# Reshaping a minibinder against a winged helix-turn-helix regulator

The target is a winged helix-turn-helix transcriptional regulator from Methanobrevibacter.

Target sequence: MASLQKTLASWNLLEIKDKELLNFLVGREGGKTSILILDLILQKPYNKNQIARQLGLDYNTVNYHIKIMCDHNYVTAERFEKSVFYYPTEKFNKARHEYTILKEYVLNR

Starting binder sequence: EDEDEDEEDEDELGDEILELISAEFGQEIQKAWLQYINSGNTAEAFRAYIRAFREFYEEELREREERQ

All structures and effects on binding described here are computed, not measured.

## 1. T42P + F46A

For this binder, T42P + F46A is predicted to hinder binding severely. In the incumbent, so far the starting design, Thr42 of helix 2 lies against target Tyr87, Pro88, Thr89 and Asn93 and hydrogen-bonds to the backbone of Pro88 and Glu90. A turn later, binder Phe46 covers target Pro45, Glu78, Phe85 and Tyr87.

The variant cannot be placed reliably on the target. Proline removes a hydroxyl and alanine a whole ring, but their effects cannot be separated here.

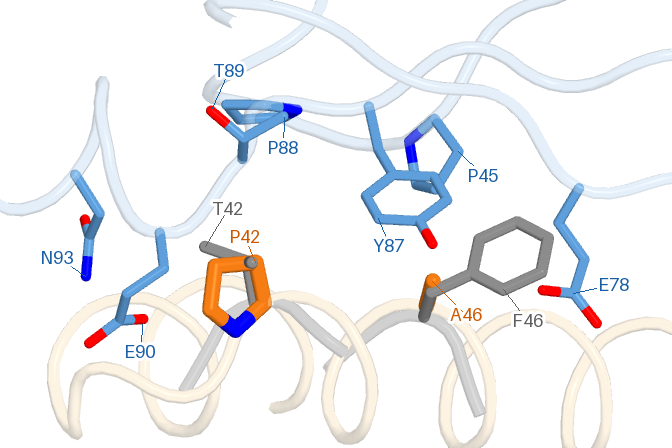
T42P + F46A, with old side chains in gray, new ones in orange and target residues, including Pro45, Tyr87 and Glu90, in blue. Each close-up shows one of several predicted models, with close polar atoms joined by dashes; only those that persist from model to model count as bonds in the text.

## 2. N41H

Swapping in N41H is expected to leave the design a far weaker binder of the target. Binder Asn41 sits in the loop between the helices and only grazes target Glu90 and Asn93. With histidine, no dependable complex emerges. Such faint contacts do not explain the loss, though asparagine may help shape the turn.

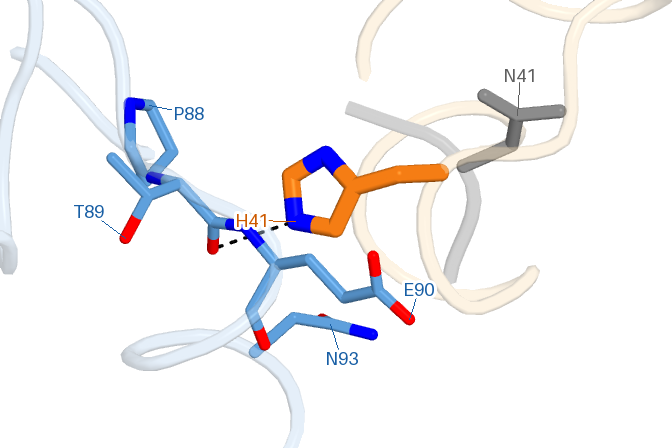
N41H beside target Pro88, Thr89, Glu90 and Asn93.

## 3. L18I + I37L

Under L18I + I37L, the predicted affinity of this binder moves upward. Both substitutions lie in helix 1 and relocate a side-chain branch while preserving size and hydrophobicity. Binder Leu18 rests on target Phe85, whereas Ile18 meets the neighboring Phe80. Binder Leu37 keeps its backbone hydrogen bond to target Asn93 and now also nestles against that residue.

Elsewhere, binder Glu19 gains a hydrogen bond to target Gln50, while binder Glu8, Trp33 and Tyr49 lose contacts with target Tyr59, Gln43 and Phe85, respectively. The overall fit may be better, though neither substitution can be credited alone. Both enter the incumbent.

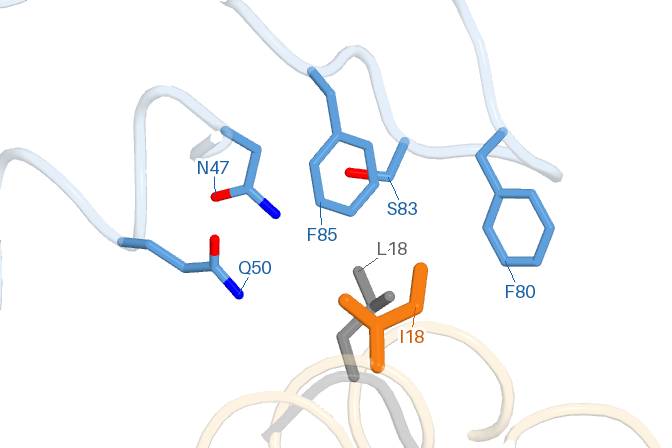
L18I near target Gln50, Phe80 and Phe85.

## 4. F53L + R54M

F53L + R54M leaves the binder's modelled hold on the target looser than the incumbent's. In helix 2, binder Phe53 touches target Phe80 and Phe85, but Leu53 reaches only Phe80. Binder Met54 lies against that ring as arginine does, minus the positive charge.

Binder Glu19 and Ser22 also lose hydrogen bonds to target Gln50. New contacts, including a hydrogen bond from binder Asn38 to target Arg96, apparently fail to compensate.

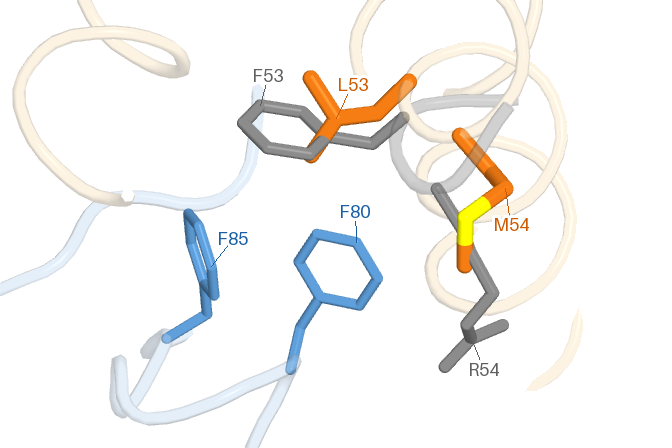
F53L + R54M with target Phe80 and Phe85.

## 5. G40Q + F53Y

For this binder, G40Q + F53Y greatly hinders computed binding. Binder Gly40, in the connecting loop, just brushes target Glu90 and Asn93, while binder Phe53 meets target Phe80 and Phe85. The variant has no trustworthy bound arrangement to inspect. Glutamine could restrict a turn that needs glycine's flexibility, or tyrosine could push a hydroxyl into a nonpolar contact.

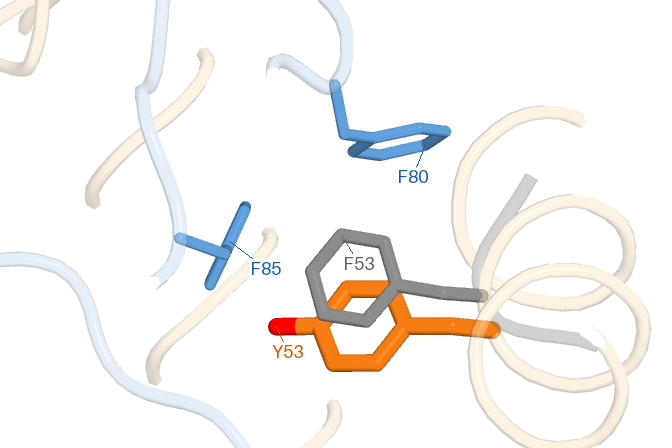
F53Y with target Phe80 and Phe85.

## 6. F46V

Swapping in F46V is predicted to give a weaker binder. In helix 2, Val46 still touches Glu78 and Tyr87 on the target's strands, but gives up phenylalanine's contacts with target Pro45 and Phe85. Nearby, binder Thr42 loses its hydrogen bonds to the target backbone, although it gains one to the side chain of target Glu90. Valine seems unable to span the patch that the ring covers.

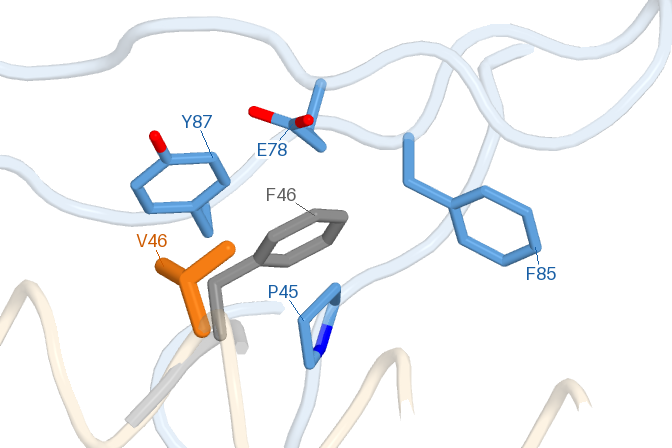
F46V among target Pro45, Glu78, Phe85 and Tyr87.

## 7. A43N + Y57V

Under A43N + Y57V, computed affinity moves sharply downward. Early in helix 2, binder Ala43 has only glancing contact with target Tyr87; farther along, binder Tyr57 leans on target Phe80 and Glu81. How the variant would dock is uncertain. Losing the ring could uncover Phe80, and asparagine is less favorable to helices than alanine, so either change may contribute.

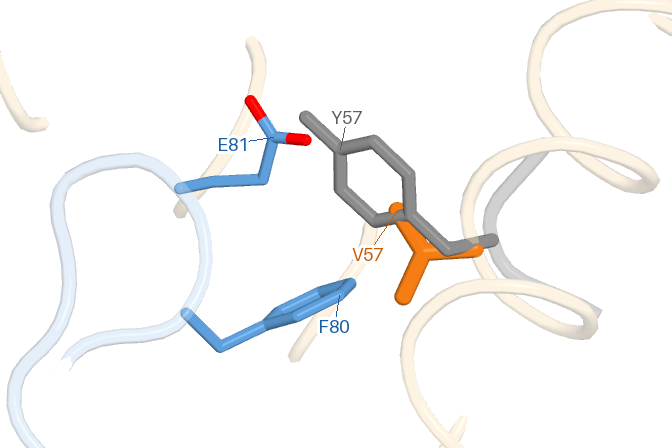
Y57V near target Phe80 and Glu81, with the variant overlaid on the earlier design's pose.

## 8. T42P + I50M

T42P + I50M leaves the binder's predicted hold tighter than the incumbent's. Binder Pro42 stays against target Thr89, Glu90 and Asn93, giving up threonine's hydrogen bonds and its contacts with target Tyr87 and Pro88. Proline is often comfortable at the start of a helix, as here in helix 2. Farther along, binder Ile50 touches only target Phe80, while the longer, flexible Met50 also reaches target Phe85.

Binder Ile18 adds contact with target Phe85 too, and binder Trp33 gains a hydrogen bond to the backbone of target Gln43. Both substitutions join the incumbent, with their shares of the gain unresolved. Since proline is tolerated here, F46A becomes the likelier cause of the first variant's decline.

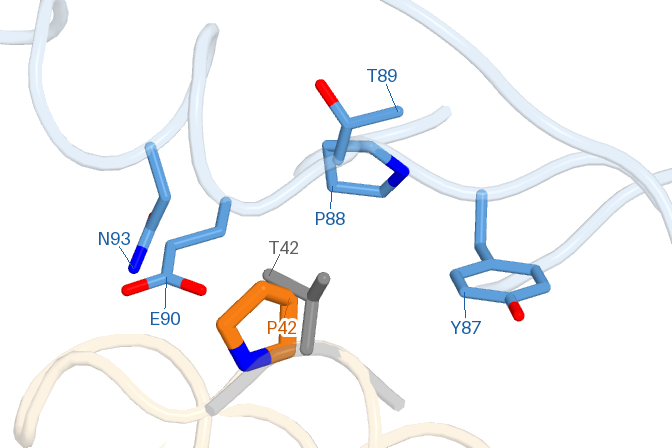
T42P beside target Tyr87, Pro88, Thr89, Glu90 and Asn93.

## 9. D15Q

For this binder, D15Q is predicted to be roughly binding-neutral. Binder Asp15, in helix 1, has no lasting partner on the target, and glutamine only skims target Asn47. The charge seems to matter little at this fringe of the interface, and the incumbent keeps aspartate.

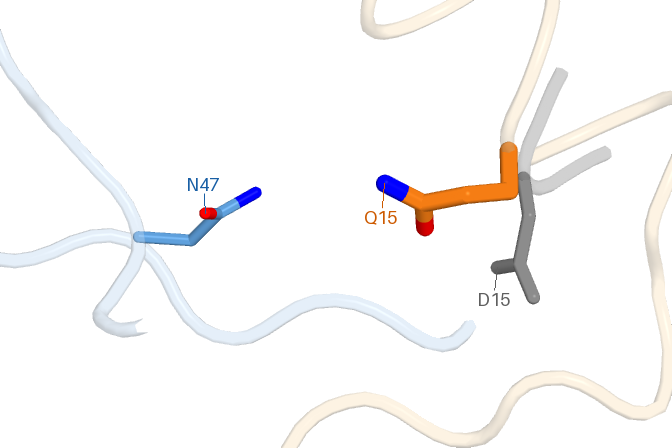
D15Q near target Asn47.

## 10. F46L

Swapping in F46L is expected to produce a much weaker binder. Like valine, leucine at this helix 2 site retains target Glu78 and Tyr87 but loses Pro45 and Phe85. Binder Pro42 also parts from target Thr89.

Hydrophobicity alone therefore appears insufficient, and the patch probably needs a broad, flat ring. The contacts do not clearly explain why leucine costs more than valine, though the two are tested on different incumbents.

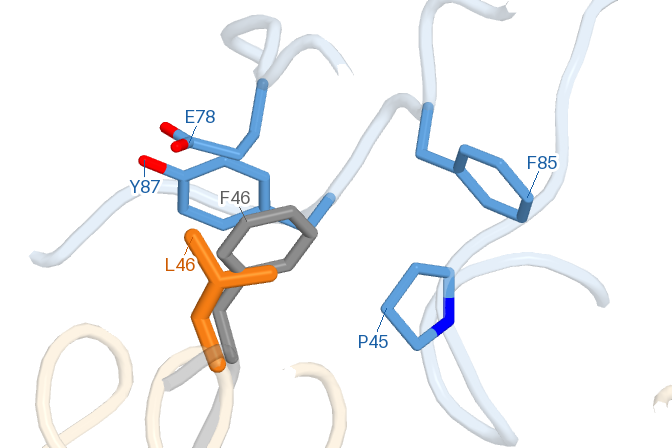
F46L among target Pro45, Glu78, Phe85 and Tyr87.

## 11. E3K + E7K

Under E3K + E7K, modelled affinity stays about level. Both positions lie in the binder's acidic N-terminal tail and make no persistent contact with the target, as either glutamate or lysine. That probably explains why even reversing their charges has so little effect. Neither substitution is kept.

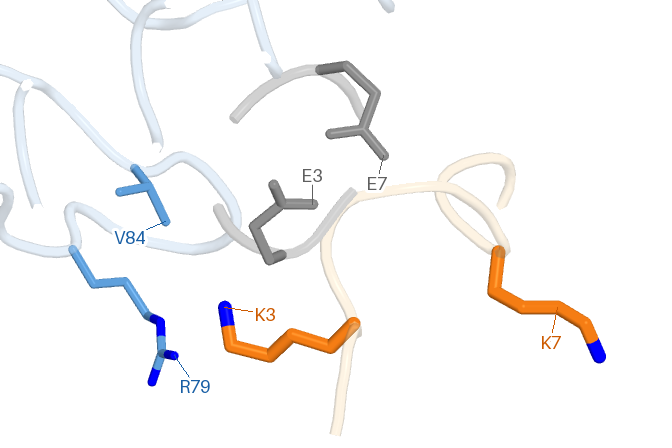
E3K + E7K with target Arg79 and Val84, the old binder overlaid on the new pose.

## 12. L37W

L37W leaves the computed hold on the target far looser than the incumbent's. Near the end of helix 1, binder Leu37 fits against target Leu42 and Asn93, its backbone hydrogen-bonded to the latter. Tryptophan touches both and extends to target Pro88 and Arg96, but that hydrogen bond disappears, as does the one from binder Trp33 to the backbone of target Gln43.

The bulky indole may keep the helix from seating properly. Touching more residues need not mean fitting better.

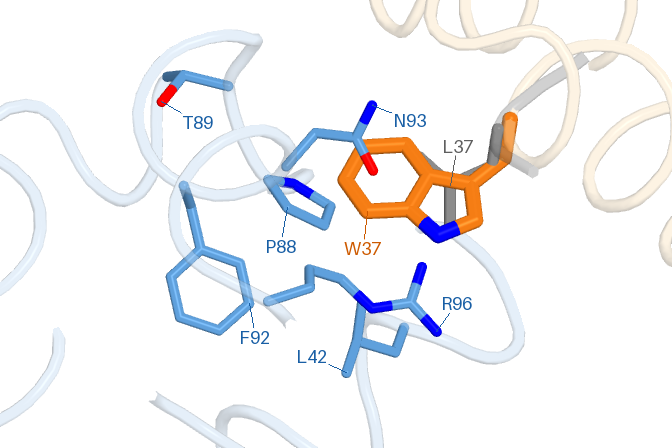
L37W among target Leu42, Pro88, Asn93 and Arg96.

## 13. D4E + Y57L

For this binder, D4E + Y57L strongly hinders predicted binding. In the tail, binder Asp4 makes faint contacts with target Lys48, Tyr59, Val84 and Tyr86, which glutamate does not sustain. In helix 2, binder Leu57 keeps tyrosine's contact with target Phe80 but misses Glu81.

The losses extend to helix 1: binder Ile18 leaves target Phe80 and Phe85, and binder Gln30 loses its hydrogen bond to the backbone of target Gln43. Together with variant 7, this suggests that Tyr57 matters, although neither variant isolates it.

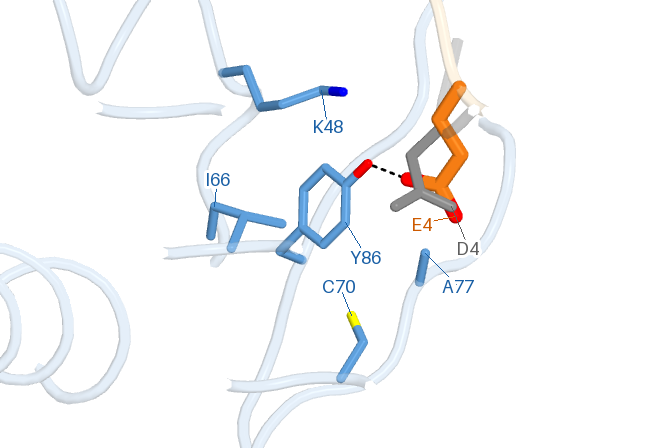
D4E with target Lys48, Ile66, Cys70, Ala77 and Tyr86.

## 14. E8N + E19I

Swapping in E8N + E19I is predicted to leave a weaker binder. In helix 1, binder Glu19 lies against target Gln50, hydrogen-bonds to it and forms a salt bridge with target Arg53. Isoleucine can make neither bond and scarcely reaches Arg53. In the binder's tail, Glu8 has no stable partner, and Asn8 only grazes target Asn49 and Tyr59. The lost polar bonds are the likelier cause.

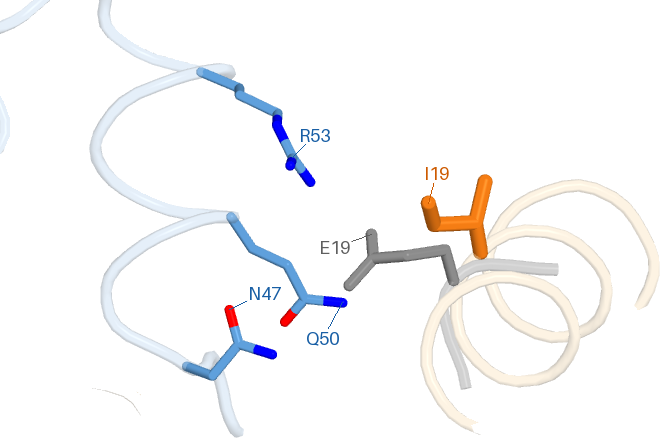
E19I near target Asn47, Gln50 and Arg53.

## 15. W33Y

Under W33Y, the expected affinity of this binder moves upward. In helix 1, binder Trp33 hydrogen-bonds to the backbone of target Leu42 and Gln43, whereas tyrosine bonds to the backbone of target Ile41. The smaller ring stays against target Gln43, Lys44 and Pro45 while releasing Tyr87 and Pro88, and binder Leu34 gains contact with target Gln43.

Tyrosine may preserve the useful aromatic face while placing its hydrogen-bond donor more favorably. W33Y joins the incumbent.

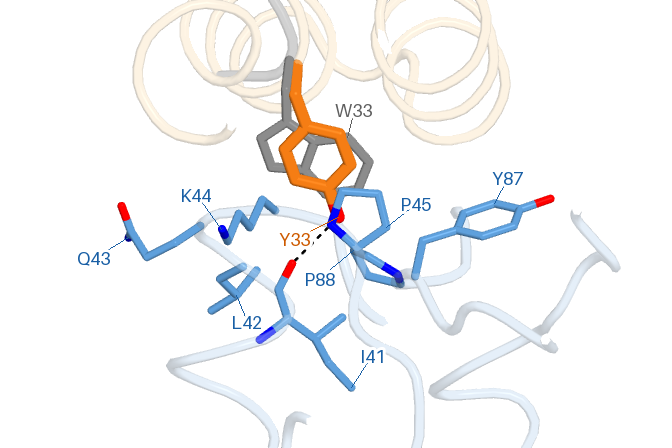
W33Y beside target Ile41, Leu42, Gln43, Lys44 and Pro45.

## 16. D2E + Y33Q

D2E + Y33Q leaves the modelled hold much looser than the incumbent's. In the tail, binder Asp2 forms a salt bridge with target Lys67 that glutamate fails to keep. In helix 1, binder Gln33 bonds to the backbone of target Gln43 instead of Ile41, and of the surface that tyrosine covers it retains only target Lys44.

The binder shifts, its Leu34 leaving target Gln43 and its Leu37 leaving target Leu42 and Pro88. A hydrogen bond probably cannot replace the ring, though the lost salt bridge may also contribute.

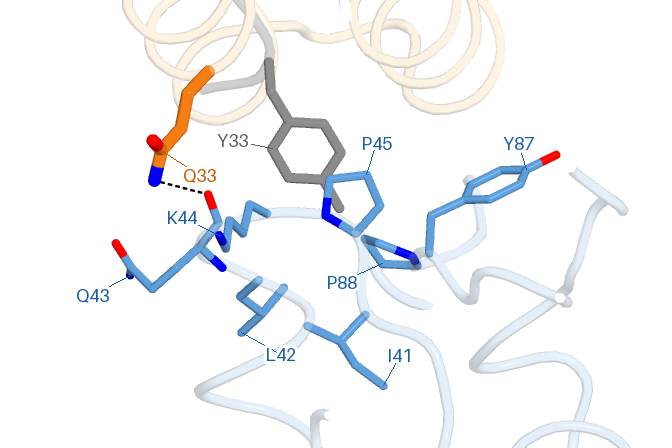
Y33Q beside target Ile41, Gln43, Lys44 and Pro45.

## 17. E19K

For this binder, E19K is computed to hinder binding. Helix 1 loses its hydrogen bond to target Gln50 and its salt bridge with target Arg53, and lysine sets a positive charge beside that arginine. This single substitution supports the inference from variant 14 that an acidic side chain suits the site. The incumbent keeps Glu19.

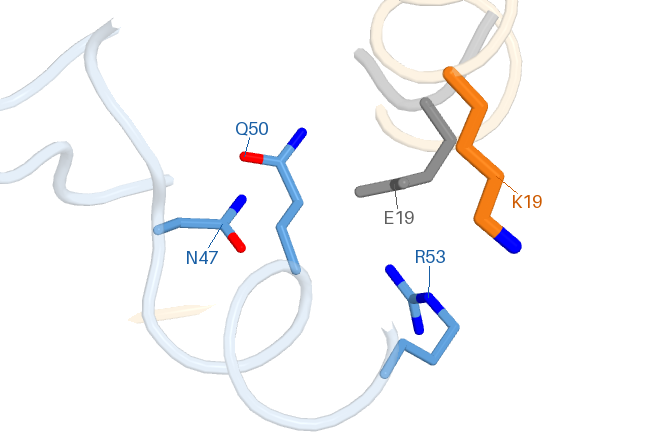
E19K near target Asn47, Gln50 and Arg53.

## What this target wants from a binder

The best design is variant 15, which carries L18I + W33Y + I37L + T42P + I50M. It is predicted to bind far better than the starting design, and its interface is modelled with confidence.

Final binder sequence: EDEDEDEEDEDELGDEIIELISAEFGQEIQKAYLQYLNSGNPAEAFRAYMRAFREFYEEELREREERQ

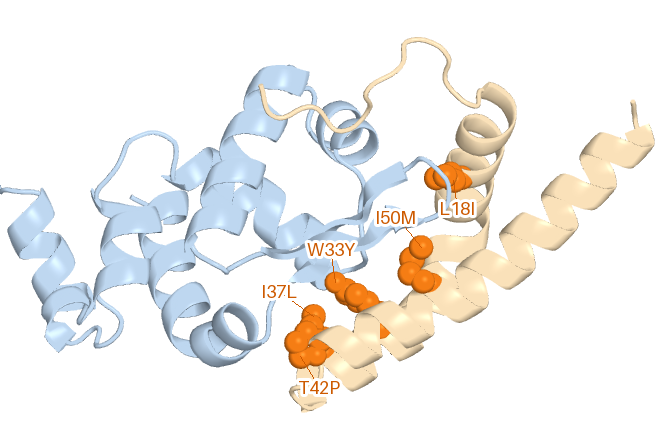
The final complex, with the target pale blue, the binder pale orange and side chains that differ from the start as orange spheres.

The predictions favor nonpolar cover for the target's strands around Phe80, Phe85 and Tyr87. The clearest preference is for phenylalanine at binder position 46, where it also reaches target Pro45. Binder Ile18, Met50, Phe53 and Tyr57 gather around target Phe80, as does binder Arg54, which forms a salt bridge with target Glu81 in the final design. Evidence for that cluster comes only from paired substitutions.

Along target Ile41 to Pro45, the predictions favor a hydrogen-bonding aromatic at binder position 33, with tyrosine ahead of tryptophan, and a medium-sized aliphatic such as leucine at 37. Binder position 19 does best with glutamate facing target Gln50 and Arg53. Proline is accommodated at binder position 42, at least alongside Met50.

The predictions disfavor aliphatic replacements for binder Phe46, tryptophan's bulk at 37, a positive charge at 19 and histidine at loop position 41. Less certainly, they warn against replacing binder Gly40, Phe53 or Tyr57. The charge changes tried at binder positions 3, 7 and 15 make little predicted difference.